# Fitting an antibody Fv to an ANR family transcriptional regulator

A surface that mixes oily and charged side chains poses a double problem: a binder must cover the hydrocarbon without stranding the charges. The largely helical site on this ANR family transcriptional regulator from Enterobacterales was such a surface, with valine, leucine and isoleucine lying among arginine, lysine and acidic residues.

Target sequence: MKSFSVFQQVATTAARFERTGDFVTAARLWRKAFVISVNPANENWCQVRAQHCENVLRRLTGNVMNSIGGVA

Starting Fv: VH: QVQLQQSGPELVRPGVSVKISCKGSGYTFTDYFLHWVKQSHAESLEWIGVIYPGKGKTNYNQKFKDKATMTVDISSSTAYLELARLTSEDSAIYYCAREDIVYFPFAYWGQGTLVTVSS VL: DIVMTQTPKFLLVSAGDKVTITCKASQSINRELTWYQQKPGQSPKLLIYYASTRHAGVPDRFTGSGYGTDFTFTISTVQAEDLAVYFCQQQLKTVYTFGGGTKVEIK

All structures were computed, and every effect on binding was a call made from the modelled interface, never a measurement. Antibody residues are marked heavy or light, and the others belong to the target. Numbering runs sequentially along each chain.

At the start, heavy CDR-H2 lay against target V35, I36 and V71, CDR-H3 reached Q9, V10, F17, L29 and K32, and the light chain met D22, V24, T25 and R28. Each step was built on the current lead, the best design up to that point.

## Step 1: heavy K57L

Heavy K57, in CDR-H2, only grazed target V35 and V71. The leucine variant was predicted to bind far worse and was dropped. It could not be placed reliably on the target, and the lysine's faint contacts did not explain so large a loss.

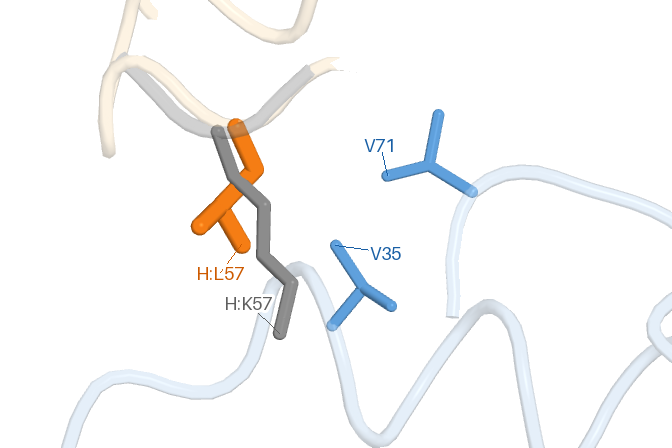
Heavy K57L beside target V35 and V71, with the old side chain gray, the new one orange and target residues blue. Dashes in these pictures mark polar contacts in a single prediction; the text goes by what most predictions agree on, which may be fewer bonds.

## Step 2: heavy I101L + heavy V102L + light Q91D

In CDR-H3, heavy I101 rested on target Q9, while heavy V102 had no lasting contact. Light Q91, in CDR-L3, brushed R28. The swaps amounted to a predicted gain for binding, and this design became the current lead.

Heavy L101 now spanned V6, Q9 and V10, and heavy L102 reached Q9, though light D91 still only skimmed R28. Leucine branches farther from the backbone than isoleucine or valine, which may have helped cover this helix, but no swap could be credited alone.

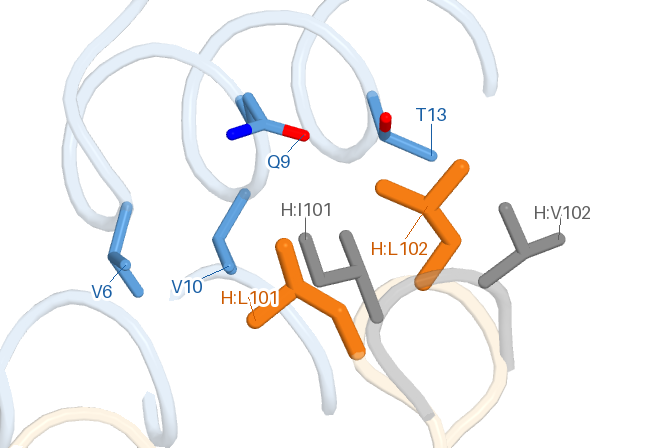
Heavy I101L + V102L with target V6, Q9, V10 and T13.

## Step 3: heavy D31L + heavy Y52F + heavy L102G

Heavy D31 in CDR-H1 lay against target V6, heavy Y52 in CDR-H2 against V35 and I36, and heavy L102 against Q9. What the swaps produced was much weaker predicted binding, so the lead stood. No dependable complex emerged. Glycine removes a side chain and loosens a loop, making it a plausible but unproven cause.

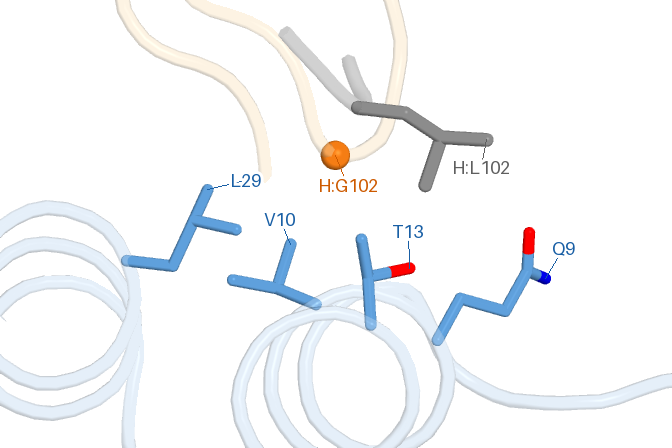
Heavy L102G with target Q9, V10, T13 and L29.

## Step 4: heavy Y103S

The ring of heavy Y103, in CDR-H3, leaned on target F17. The serine variant was predicted to bind better and became the current lead.

The backbone of heavy S103 hydrogen-bonded to K32. Light R31 gained a salt bridge with D22, while light Y50 lost its hydrogen bond to D22 and light E32 stopped packing against R28. A smaller residue probably let the loop settle near K32, outweighing the lost aromatic contact.

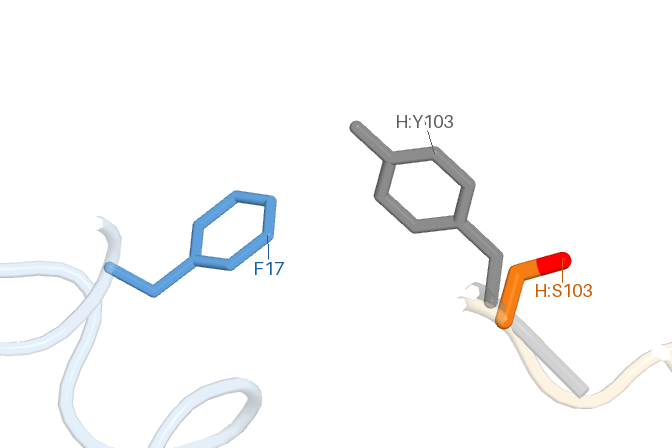
Heavy Y103S with target F17.

## Step 5: heavy Y52F + light R31I

Heavy Y52 covered target V35 and I36, and light R31, in CDR-L1, paired with D22 and hydrogen-bonded to T25. The swaps made little difference to predicted binding and were not kept.

Heavy F52 covered the same residues, suggesting that the tyrosine hydroxyl was dispensable and that this swap was unlikely to explain step 3. Light I31 gave up its predecessor's polar bonds, perhaps offset by new contacts from light N30 to V24 and light E32 to T25.

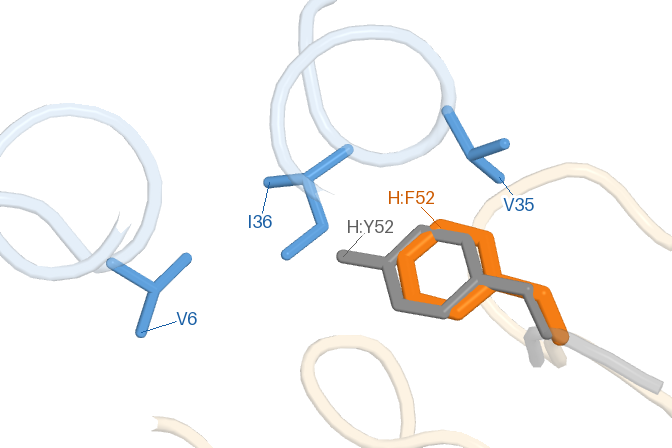
Heavy Y52F with target V6, V35 and I36.

## Step 6: heavy Y52S + light Y50L + light T94D

Heavy Y52 sat on target V35 and I36, light Y50 in CDR-L2 grazed T25, and light T94 in CDR-L3 rested on G70. The result was far weaker predicted binding, and the swaps were discarded.

The antibody shifted on the target. Heavy S52 kept only V35, light L50 had no consistent partner, and light D94 hydrogen-bonded to S67. Losing the ring over I36 may have unseated CDR-H2, although either light swap could have contributed.

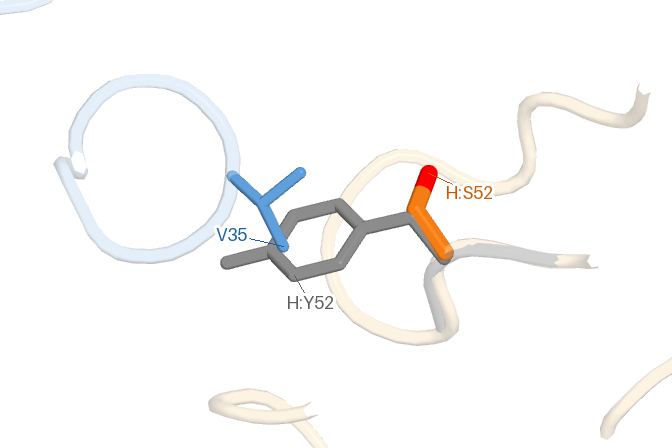
Heavy Y52S with target V35, the old binder laid onto the new pose.

## Step 7: heavy L101P + heavy L102A

In the current lead, heavy L101 covered target V6, Q9 and V10 and bonded to K32 through its backbone, while heavy L102 touched V10 and T13. The variant was predicted to bind much worse and was set aside.

Heavy P101 scarcely reached V6 and Q9, and heavy A102 retained only T13. The backbone bonds from heavy positions 100, 101 and 103 to K32 vanished. Shorter side chains and proline's constrained backbone probably spoiled both the packing and the loop's shape.

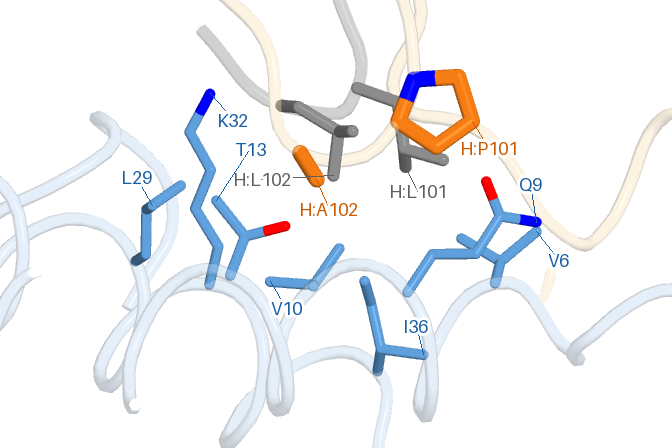
Heavy L101P + L102A with target V6, Q9, V10, T13, L29, K32 and I36.

## Step 8: light N30S

Light N30, in CDR-L1, made glancing contact with target V24. The swap was computed to be neutral for binding, and the lead was unchanged. Serine touched V24 just as faintly, as might be expected of a small polar residue at the rim.

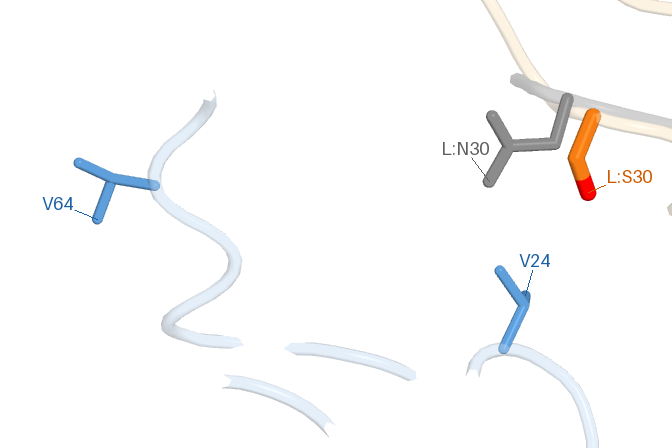
Light N30S with target V24 and V64.

## Step 9: heavy Y52L

Heavy Y52 packed against target V35 and I36. Leucine alone produced far weaker predicted binding and was rejected. No trustworthy binding arrangement was found. Since phenylalanine had been tolerated, the position appeared to need a flat ring as well as hydrophobicity.

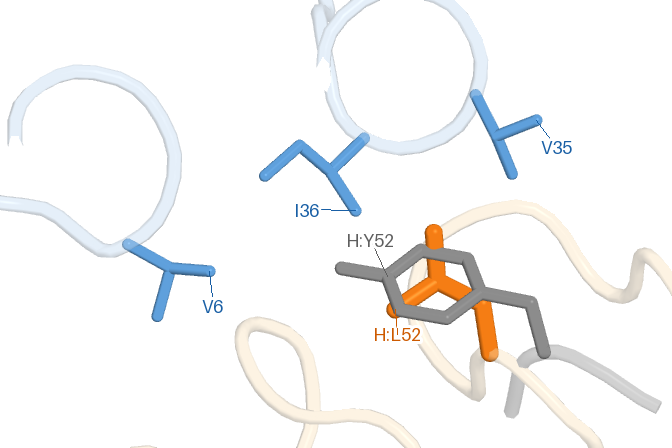
Heavy Y52L with target V6, V35 and I36.

## Step 10: heavy P105S + light E32H

Heavy P105, in CDR-H3, had no stable contact with the target. Light E32, in CDR-L1, touched V24 and formed a salt bridge with R28. The variant was predicted to bind better and became the current lead.

Light H32 both packed against and hydrogen-bonded to T25 and R28, and light Y50 settled onto F17 and T25. Histidine's polar ring may have offered more than the lost charge pair. Heavy S105 stayed clear of the target, but an effect on loop shape could not be excluded.

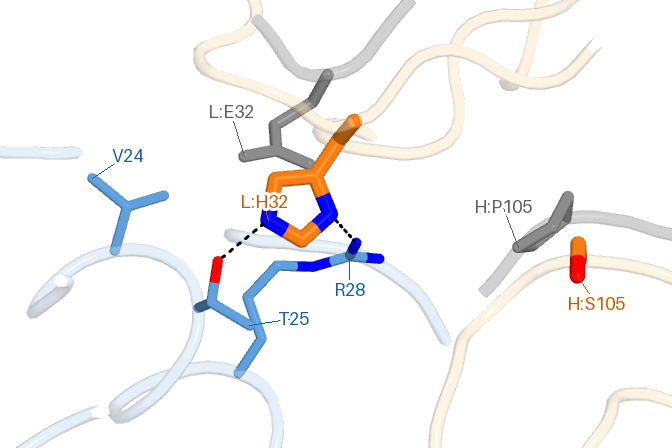
Light E32H + heavy P105S with target V24, T25 and R28.

## Step 11: heavy S103I + light D91L

Heavy S103 bonded to target K32 through its backbone, and light D91 now held R28 by a salt bridge and a backbone hydrogen bond. The pair was a large predicted loss for binding and was not retained.

Heavy I103 lost K32, light L91 kept only the backbone bond, and heavy L101 came off V6 and Q9. Extra bulk in CDR-H3, removal of the arginine's acidic partner, or both could have been responsible.

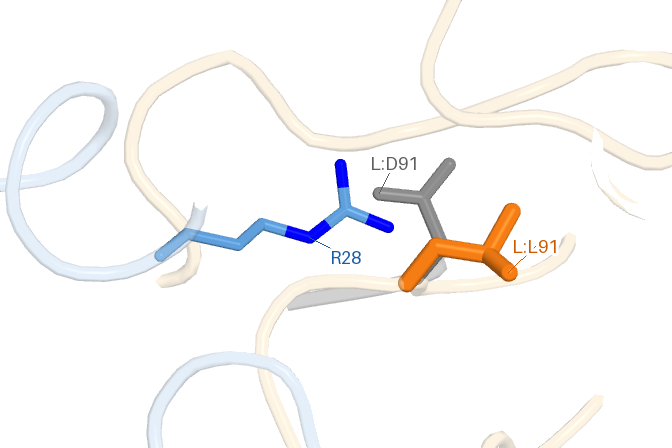
Light D91L with target R28.

## Step 12: heavy T58V + light R31H

Heavy T58, in CDR-H2, brushed target V71, and light R31 was salt-bridged to D22. The swaps left predicted binding essentially unaltered, so the lead remained. Heavy V58 made no regular contact, while light H31 hydrogen-bonded to D22 and T25, apparently an adequate substitute for the charge pair.

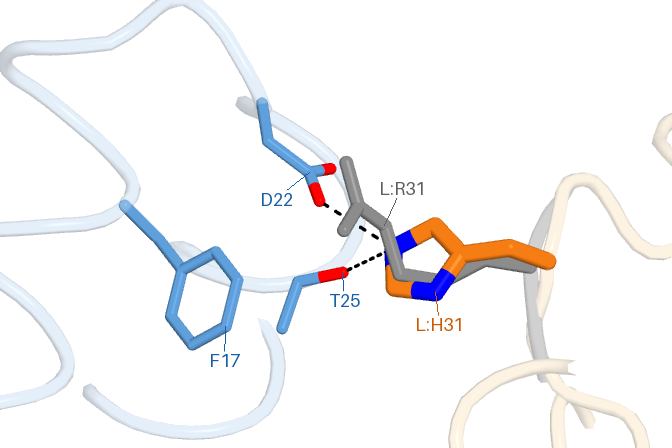
Light R31H with target F17, D22 and T25.

## Step 13: heavy S103T + light N30S + light R31H

Heavy S103 bonded to target K32, light N30 touched V24, and light R31 paired with D22. The variant was predicted to bind about as well and did not replace the lead.

Heavy T103 preserved the backbone bond, light S30 stayed on V24, and light H31 again bonded to D22 and T25. Threonine was presumably small enough to maintain the loop's fit.

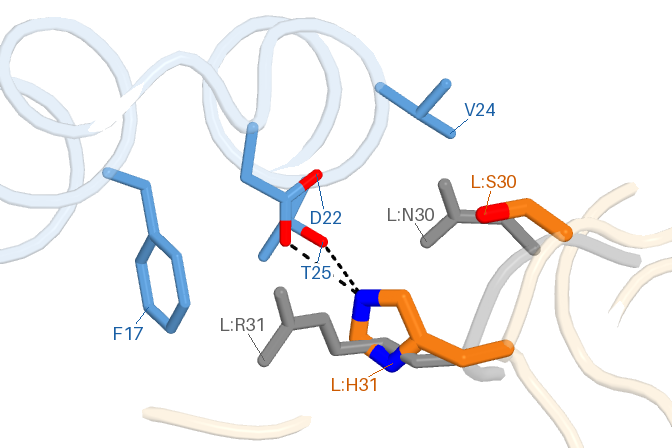
Light R31H + N30S with target F17, D22, V24 and T25.

## Step 14: heavy Y52E + light R31Q

Heavy Y52 lay across target V35 and I36, and light R31 engaged D22. Together the swaps were a major predicted loss for binding and were dropped.

Light Q31 bonded to D22 and T25 much as histidine had. Heavy E52, however, kept only V35, while heavy F33 lost I36 and heavy K55 lost its bond to the V35 backbone. A carboxylate replacing the ring on this oily patch was the likelier cause.

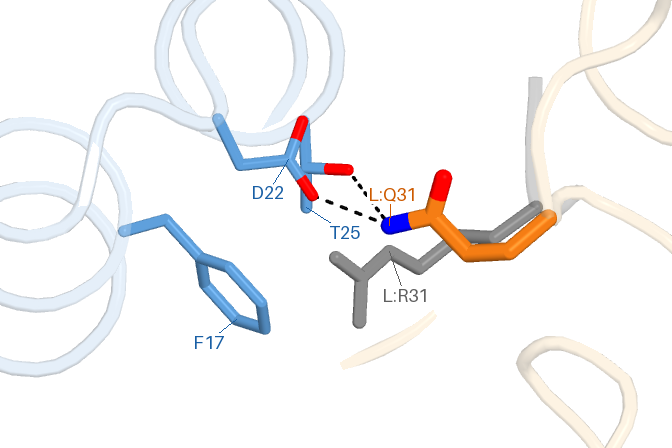
Light R31Q with target F17, D22 and T25.

## Step 15: heavy E99V + light Y50F

Heavy E99, in CDR-H3, formed a salt bridge with target K32, and light Y50 rested on F17 and T25. The outcome was much weaker predicted binding, and the lead was retained.

The antibody docked differently, with heavy V99 on V6 and light F50 on V35. Losing the acid that anchored K32 could explain the move, although the missing tyrosine hydroxyl was not tested separately.

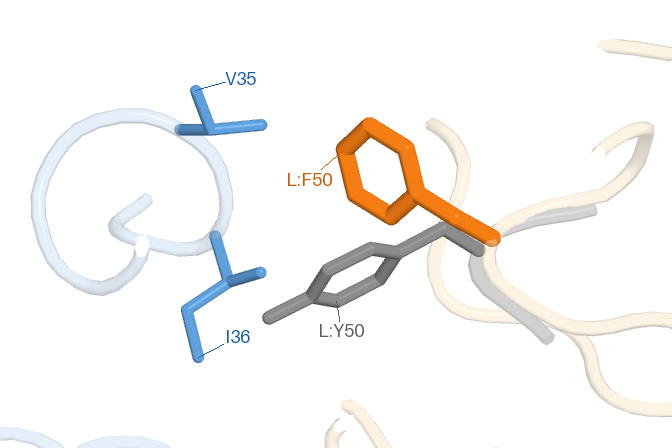
Light Y50F with target V35 and I36, the old binder laid onto the new pose.

## Step 16: heavy Y52W + heavy F104N + light T94R

Heavy Y52 covered target V35 and I36, heavy F104 in CDR-H3 packed against R28, L29 and K32, and light T94 skimmed S67 and G70. The variant was predicted to bind far worse and was discarded.

Heavy W52 kept both contacts, but heavy N104 held only R28. Light R94 reached G70 and V71 while bringing its positive charge close to R28. Lost hydrophobic packing and charge repulsion were both plausible causes, and tryptophan's bulk could not be cleared.

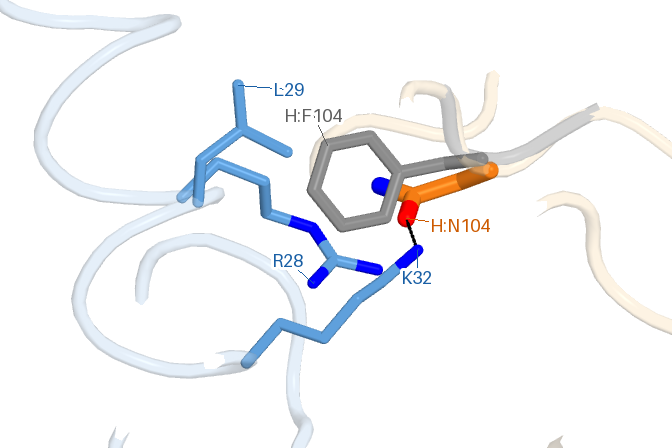
Heavy F104N with target R28, L29 and K32.

## The resulting design

The best design was the lead from step 10, carrying heavy I101L + V102L + Y103S + P105S and light E32H + Q91D. Its interface was modelled with confidence, and it was predicted to bind far better than the starting Fv.

Final Fv: VH: QVQLQQSGPELVRPGVSVKISCKGSGYTFTDYFLHWVKQSHAESLEWIGVIYPGKGKTNYNQKFKDKATMTVDISSSTAYLELARLTSEDSAIYYCAREDLLSFSFAYWGQGTLVTVSS VL: DIVMTQTPKFLLVSAGDKVTITCKASQSINRHLTWYQQKPGQSPKLLIYYASTRHAGVPDRFTGSGYGTDFTFTISTVQAEDLAVYFCQQDLKTVYTFGGGTKVEIK

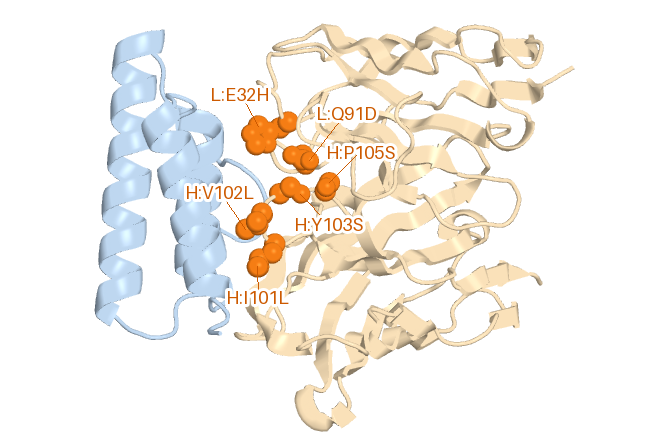
The whole final complex, with the target pale blue, the binder pale orange and side chains that differ from the start as orange spheres.

## What this target wants from a binder

The predictions favored hydrophobic cover in three places: leucines at heavy 101 and 102 over target V6, Q9 and V10, tyrosine or phenylalanine at heavy 52 over V35 and I36, and phenylalanine at heavy 104 against L29. They also favored partners for the basic residues. Target K32 was held by heavy E99 and the CDR-H3 backbone, with a small serine or threonine at heavy 103, and R28 by light D91 and H32. Light 30 and 31 were more forgiving.

The clearest swaps to avoid were leucine at heavy 52 or 57 and a return to tyrosine at heavy 103. Evidence from combined swaps also argued against serine or glutamate at heavy 52, shrinking heavy 101, 102 or 104, removing the acids at heavy 99 or light 91, and placing a positive charge near target R28.